Client: The target is a ribosomal subunit interface protein from Candidatus Moranbacteria.

Target sequence: MQIRYLFNGEKVSQKTRDYLEKKIEKFNKFLEKILRIEVEIEKDKKNFFRVEIMIKIPGSIYRSEEISESIEGSLDMTLEKIQQQIRKEKGKTRIARKRGAQSIKKKIVIDPNARF

Starting antibody Fv: VH: EVQLLESGGGLVQPGGSLRLSCAASGFTFSSYGMSWVRQAPGKGLEWVSSIRARRNRIYYADSVKGRFTISRDNSKNTLYLQMNSLRAEDTAVYYCARSPDFFSPGPNAFAVWGQGTTVTVSS VL: QAVLTQPASLSASPGASASLTCTLRSGLKVKYYAIYWYQQKPGSPPQYLLRYGSDDDKQQGSGVPSRFSGSKDASANAGILLISGLQSEDEADYYCMIFDTSAYVFGGGTKLTVL

Here is the predicted structure of the unmutated complex.
């Protein structure tokens, strides 16, 4: 599982890495296999932090972003939105399998460029 | 065929300035991140700077922050490195390389390199 | 200390295998990094060999023979480049690389001698 961080030309602290890694280990129990995670942290002029996260699994990409007064707060909200997307996709997959064996195996692909 | 060609290297005194160029061809330049990587004589590779295709975000190695400026002109398919306040430790071959952007489905690395241009900073 | 550590040199015989290590510093966990490998011969720019993230997330460089392969040793906190069936043209400098917080970081390189 690869994790890449971008932070507007600044270093990401070990505290922030440890926080994300701890949260991602919980996602490993929820997702079967995480291939790659990409995290962009952007500090704006008002000292707000936008966090954008992409999680890649085989055949699917989950992406979201949030803005708050802290990196950890934005990270938590972004991960919660991604978790909701995963739950919705799993619900659709269960329904499709119950309706018939003819459903396409293709998972929902979230547009990686869907941001403001 | 994908090609990168650096130019603008030369001999310069400490404290001087130099501008490197990298001419790109054979691909859609504006769709790719670009990087400078240098190699001091007899030493290893050192990443210097990158510029993303998306949002034009720029990143520098700590050793060059505040002295070097990366830029690109997509209408000319050209990457630039403005080097100011040059020091002896900046003496190196400077390579231009195509880098992958973030939030891309592709896992590309520095797979396309120029031949390099030599910068010598000496009294 | 250095973010990535590689042995300065390694020797191996033609036809044998060479195992090149790339150790991440304390505080980084190799499970979270794709390890990129480059070969460089004298007077030439580096050449991309391969990337190894996991068995399910890896890439061979264009035209790179399958006798070059990547792996990880989690207990050593290291990436590994394996070169099997060594040939005289494999004599070169080998660099590992990771992306770490807005920066690409190269190892110091290993000079492989085939003799």
């Amino acid at each position: 599982m690869q994790i890449r961080y971008l932070f507007n030309g600044e270093k990401v602290s070990q505290k922030t890495r440890d926080y994300l890694e701890k949260k991602i280990e919980k996602f490993n129990k929820f997702l079967e296999k995480i291939l790659r995670i990409e995290v962009e942290i952007e500090k704006d002029k008002k000292n707000f932090f936008r966090v954008e996260i992409m999680i890649k699994i085989p055949g699917s990409i989950y992406r979201s972003e949030e803005i708050s007064e802290s990196i950890e707060g934005s990270l938590d909200m972004t991960l919660e939105k991604i978790q909701q997307q995963i739950r919705k996709e799993k619900g659709k997959t269960r329904i499709a399998r119950k309706r018939g064996a003819q459903s396409i195996k293709k998972k929902i692909v979230i547009d990686p460029n869907a941001r403001f | 065929e994908v090609q990168l060609l650096e130019s603008g290297g030369g001999l310069v005194q400490p404290g001087g300035s130099l501008r490197l160029s990298c001419a790109a061809s054979g691909f859609t330049f504006s769709s790719y991140g670009m990087s400078w990587v240098r190699q001091a004589p007899g030493k290893g590779l050192e990443w210097v700077s990158s510029i993303r295709a998306r949002r034009n975000r720029i990143y520098y190695a700590d050793s060059v922050k505040g002295r070097f400026t990366i830029s690109r002109d997509n209408s000319k398919n050209t990457l630039y490195l403005q080097m100011n306040s040059l020091r002896a430790e900046d003496t190196a071959v400077y390579y231009c390389a195509r880098s992958p952007d973030f939030f891309s489905p592709g896992p590309n690395a520095f797979a396309v390199w120029g031949q390099g241009t030599t910068v010598t900073v000496s009294s | 200390q250095a973010v990535l550590t590689q042995p300065a040199s390694l020797s191996a015989s033609p036809g044998a295998s060479a195992s090149l290590t790339c150790t991440l510093r304390s505080g980084l966990k190799v499970k979270y990094y794709a390890i990129y490998w480059y070969q460089q011969k004298p007077g030439s720019p580096p050449q991309y060999l391969l990337r190894y993230g996991s068995d399910d997330d890896k890439q061979q460089g264009s035209g790179v023979p399958s006798r070059f392969s990547g792996s990880k040793d989690a207990s050593a906190n290291a990436g590994i480049l394996l070169i099997s069936g060594l040939q005289s043209e494999d004599e070169a400098d080998y660099y590992c690389m990771i992306f770490d917080t807005s920066a690409y970081v190269f190892g110091g390189g290993t000079k492989l001698t085939v003799l």

Consultant: All structures and binding changes discussed here are computational predictions, not experimental observations.

Client: The first mutant is H:S104A+L:D57N, with H: and L: marking the antibody's sequentially numbered heavy and light chains, and target residues unprefixed. H:S104 makes a backbone hydrogen bond to R36, and L:D57 rests against L35. What is the expected outcome?

Consultant: Probably greatly diminished binding. No reliable complex is predicted, so the contacts cannot explain the loss, and neither substitution can be blamed alone. The start remains the working design.

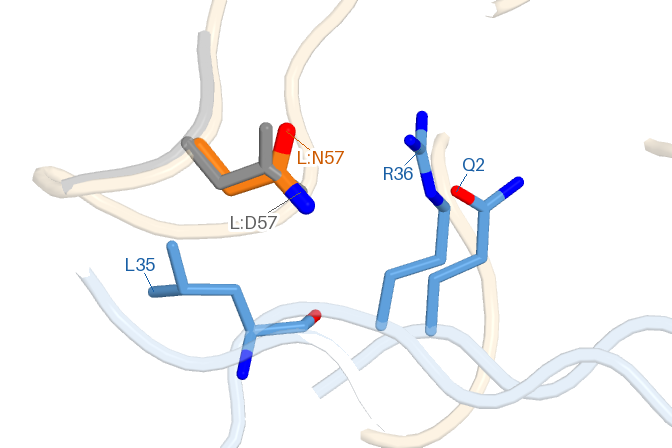
L:D57N near Q2, L35 and R36, with the old side chain gray, the new one orange and target residues blue. In every panel, a dashed line is a polar contact in that particular model; the description keeps to bonds found in a majority of the models.

Client: L:T101 touches V12 and hydrogen-bonds to R17. Does L:T101D damage the interface?

Consultant: No, predicted binding holds about level. The aspartate touches F7 and forms a salt bridge with R17, but L:K31 and L:Y32 lose their bonds to E25. Gains and losses may cancel, and the substitution is not kept.

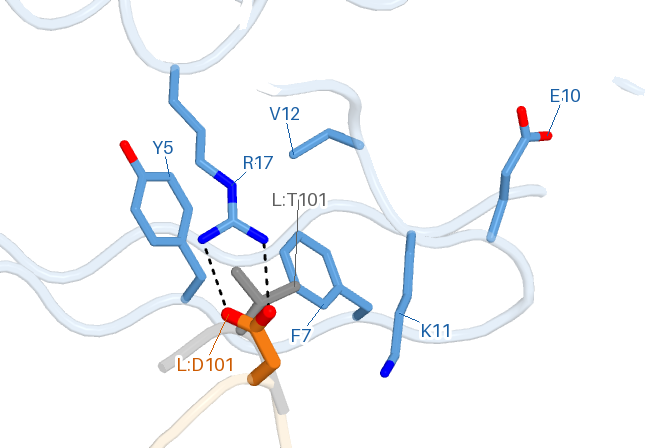
L:T101D with target residues F7, V12 and R17.

Client: H:R55 lies against R115 and near R50, both positive like itself. Suppose I claim H:R55Q makes a better binder. Do you agree?

Consultant: I disagree; it is predicted to bind far worse, with no dependable placement on the target. Removing repulsion sounds helpful, so the starting contacts don't explain this result.

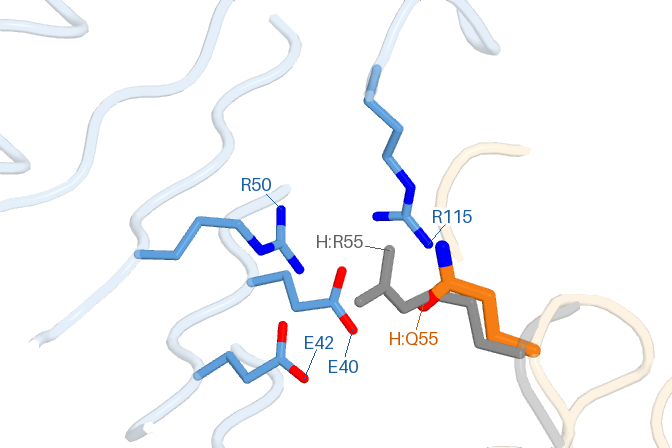
H:R55Q with target residues E40, E42, R50 and R115.

Client: H:R54 forms a salt bridge with E52 and touches R115, while L:A34 sits against Q2. Is binding worse or better with H:R54Q+L:A34Q?

Consultant: Far worse in the prediction, which settles on no clear complex. Losing the charge pair or crowding Q2 could each be responsible.

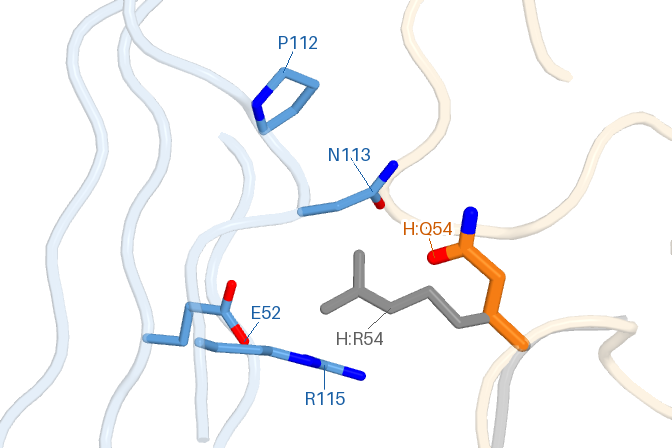
H:R54Q with target residues E52, P112, N113 and R115.

Client: L:Y32 nestles against M1, I3 and E21, pairs its backbone with that of I3, and hydrogen-bonds to E25. Will L:Y32D let the binder engage more strongly?

Consultant: No, expect much weaker binding. No convincing arrangement emerges. Aspartate probably cannot replace the ring's broad packing surface, and it would bring negative charge near two glutamates.

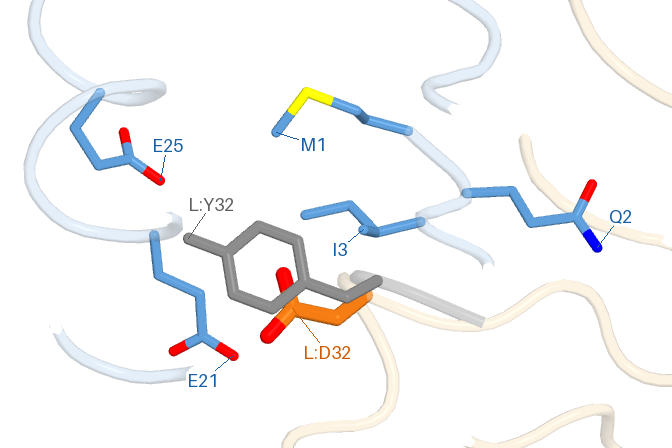
L:Y32D with target residues M1, I3, E21 and E25.

Client: L:D56 lies against K33 in a salt bridge. L:S102 pairs backbones with Y5 and hydrogen-bonds to the F7 backbone. What should I expect from L:D56Y+L:S102G?

Consultant: Sharply diminished predicted binding, without a trustworthy structure. Tyrosine removes the charge facing K33, and glycine removes a hydroxyl and may loosen the loop, but their effects cannot be separated.

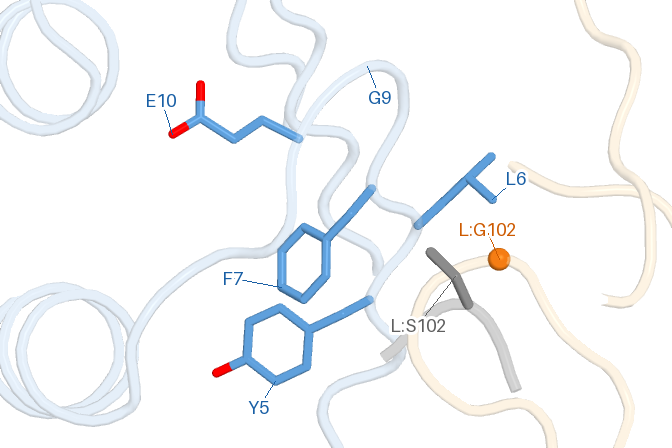
L:S102G with target residues Y5, L6, F7 and G9.

Client: Back to L:T101, which contacts V12 and R17. Can you tell me whether L:T101N harms the interface?

Consultant: It is predicted to benefit binding. Asparagine lies against K11 and V12 and hydrogen-bonds to the V12 backbone. L:S102 also gains a bond to the E10 backbone, and H:F103 reaches R63. Unlike aspartate, the amide can donate hydrogen bonds, and it reaches farther than threonine, which may suit this target loop's exposed backbone. This mutant becomes the working design.

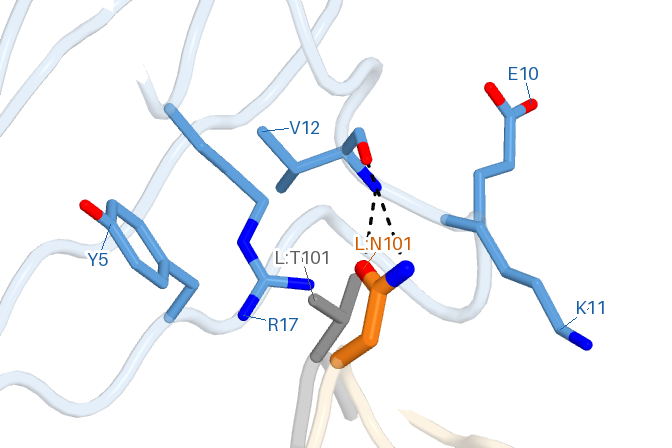
L:T101N with target residues K11, V12 and R17.

Client: L:S102 now bonds to the backbones of Y5, F7 and E10. Claim: L:S102F makes a better binder. Agree or disagree?

Consultant: Disagree; computed binding is far worse, and the binder's placement becomes uncertain. Phenylalanine has no hydroxyl and is probably too bulky so close to the target backbone.

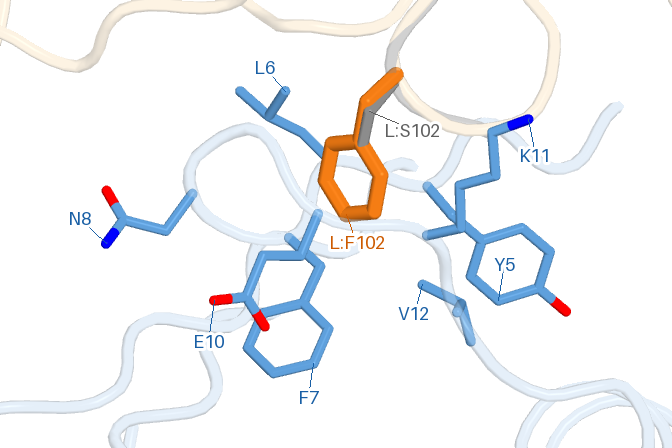
L:S102F with target residues Y5, F7 and E10.

Client: With L:S102V replacing that same backbone-binding serine, is binding worse or better?

Consultant: Far worse, as modelled. Valine touches L6 and G9 but makes none of serine's hydrogen bonds. L:Y32 also loses its hold on I3, and L:D57 on L35. Since even a modest nonpolar residue fares badly, the site seems to need one both small and polar.

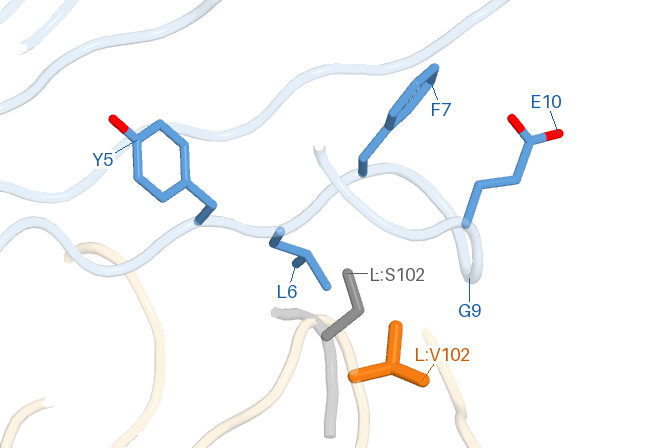
L:S102V with target residues Y5, L6, F7 and G9.

Client: L:N101 contacts K11 and V12, next to the bonds from L:S102 to Y5, F7 and E10. Will L:N101G+L:S102R strengthen engagement?

Consultant: No, it is predicted to be much weaker, with no credible complex. Both side chains that bond to the target loop are replaced, and arginine may not fit, though either substitution could dominate.

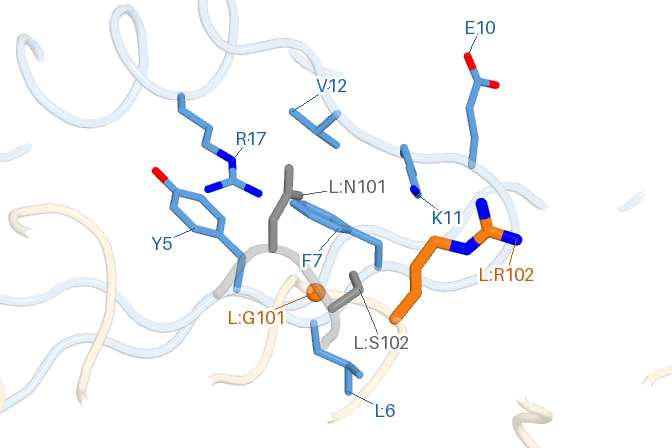
L:N101G+L:S102R with target residues Y5, F7, E10, K11 and V12.

Client: L:Y33 hydrogen-bonds to R17, and L:F99 leans on R4. What is the expected outcome of L:Y33R+L:F99E?

Consultant: Probably improved binding, and both substitutions join the working design. L:E99 forms a salt bridge with R4, while L:R33 sits near the like-charged R17. Elsewhere, H:R55 replaces H:R52 as the partner of E40, and L:S102 loses its backbone pairing with Y5. The new bridge to R4 is a plausible source of the gain, but neither substitution appears alone, so neither can take the credit.

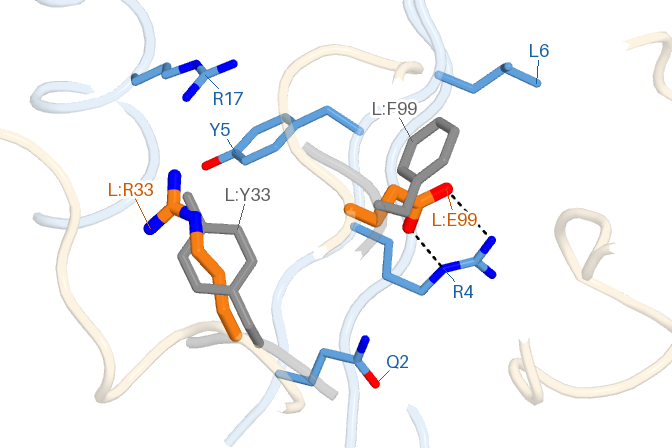
L:Y33R+L:F99E with target residues Q2, R4 and R17.

Client: H:P100 touches R4, and L:K31 forms a salt bridge with E25. Does H:P100I+L:K31R damage the interface?

Consultant: Yes, predicted binding suffers, so the pair is dropped. Both new residues keep those contacts, and H:R54 even gains a hydrogen bond to the R115 backbone, so the contacts don't account for the decline. Proline may help shape the heavy chain's third loop, but that is conjecture.

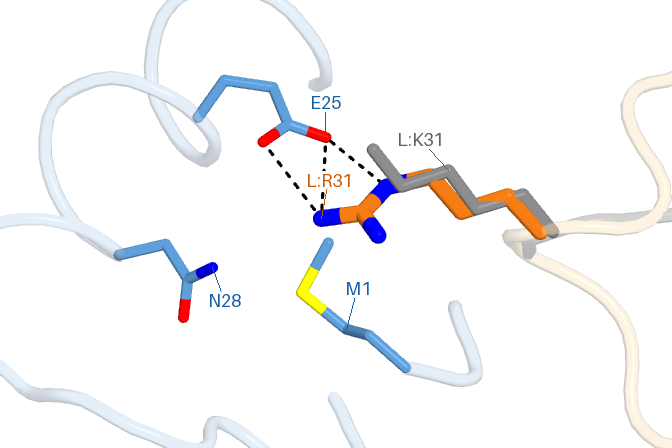
L:K31R with target residues M1, E25 and N28.

Client: L:S54 only grazes M1. Would you agree that L:S54N binds better than the working design?

Consultant: I would disagree; it is predicted to be about equal. Asparagine just brushes M1 and L35, probably too lightly to matter. The serine stays.

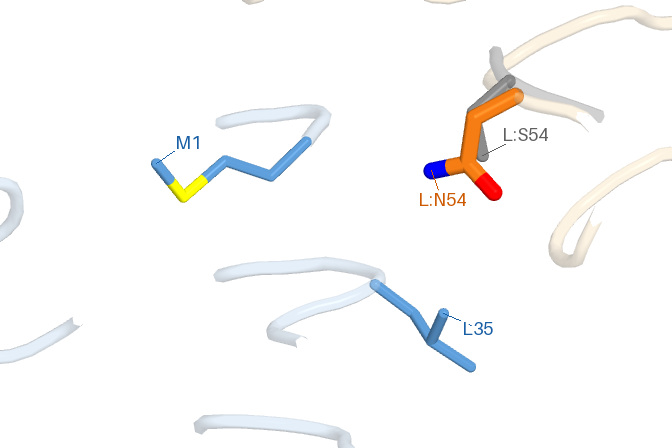
L:S54N with target residues M1 and L35.

Client: L:Y32 still lies against M1, I3 and E21, bonding to E25 and the I3 backbone. Is binding worse or better with L:Y32V?

Consultant: Much worse, by the prediction. Valine hardly reaches Q2 and I3, both hydrogen bonds vanish, and the salt bridges from L:K31 to E25 and H:R55 to E40 go too. Together with L:Y32D, this suggests the site depends on tyrosine's size and reach, which neither short side chain supplies.

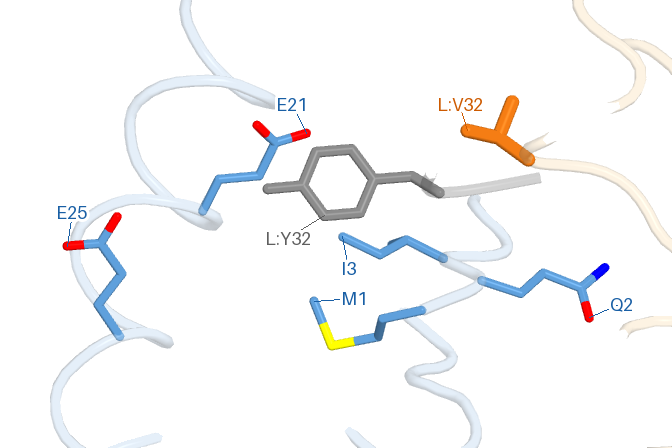
L:Y32V with target residues M1, Q2, I3, E21 and E25.

Client: H:R57 rests on N8 and forms a salt bridge with E42. Will H:R57A let the binder engage more strongly?

Consultant: Yes, it is expected to bind more strongly, despite losing the salt bridge. Alanine only skims L6, N8 and G9, but nearby H:Y59 now settles against G9 and hydrogen-bonds to its backbone. Removing the long side chain may let the target loop approach that tyrosine. H:R57A is carried forward.

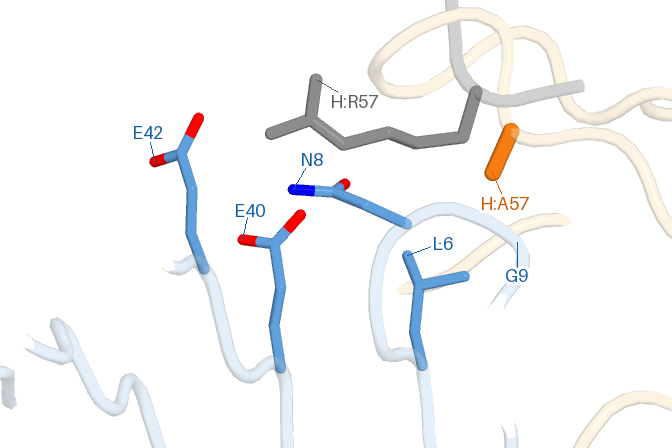
H:R57A with target residues L6, N8, G9 and E42.

Client: H:Y59 contacts L6, G9 and E10 and bonds to the backbones of F7 and G9. What outcome is expected for H:Y59H?

Consultant: Probably diminished binding. Histidine touches F7 and keeps that backbone bond, but gives up the contacts with L6, G9 and E10. Its smaller ring likely spans less of the loop, so tyrosine stays.

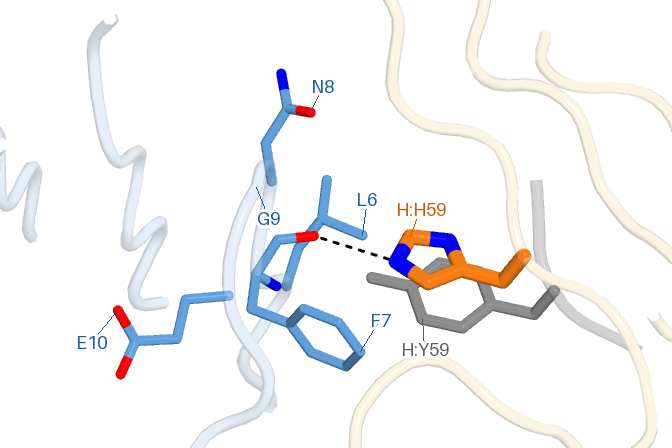
H:Y59H with target residues L6, F7, G9 and E10.

Client: Which design comes out best overall?

Consultant: The one carrying L:T101N+L:Y33R+L:F99E+H:R57A. It is predicted to bind far better than the start, with a confidently modelled interface.

Its sequence: VH: EVQLLESGGGLVQPGGSLRLSCAASGFTFSSYGMSWVRQAPGKGLEWVSSIRARRNAIYYADSVKGRFTISRDNSKNTLYLQMNSLRAEDTAVYYCARSPDFFSPGPNAFAVWGQGTTVTVSS VL: QAVLTQPASLSASPGASASLTCTLRSGLKVKYRAIYWYQQKPGSPPQYLLRYGSDDDKQQGSGVPSRFSGSKDASANAGILLISGLQSEDEADYYCMIEDNSAYVFGGGTKLTVL

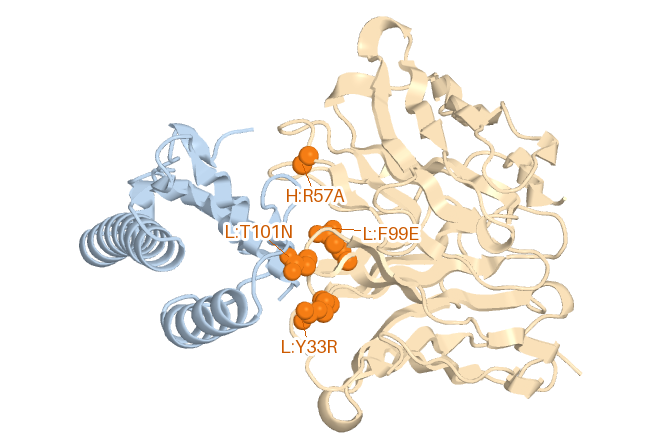
The whole final complex, with the target pale blue, the binder pale orange and side chains that differ from the start as orange spheres.

Client: What does this target want from a binder?

Consultant: The predictions favor aromatic side chains along the target's strands and the adjoining loop. L:Y32 covers M1, I3 and E21, and H:Y59 covers L6, G9 and E10. H:F102 lies over R4, Y5, L6 and E38, and H:F103 over E38, E40, E52, M54 and R63, although no mutant tests these two.

From Y5 to V12, they favor compact polar residues that bond to the target backbone, namely asparagine at L:101 and serine at L:102. A small residue at H:57 appears to leave room for H:Y59.

Around these, the favored design matches charges. H:R54 and H:R55 face E40, with H:R54 also reaching E52, while L:K29 and L:K31 meet E21 and E25. The acidic L:D56, L:D57, L:E99 and L:D100 pair with K33, R36, R4 and R17, respectively.

The predictions argue against shrinking L:Y32 or H:Y59, placing bulky or nonpolar residues at L:102, and replacing H:R55 with neutral glutamine. They also caution against judging a charge by its neighbors alone: an arginine near like charges can be worth keeping, and one in a salt bridge can be worth removing.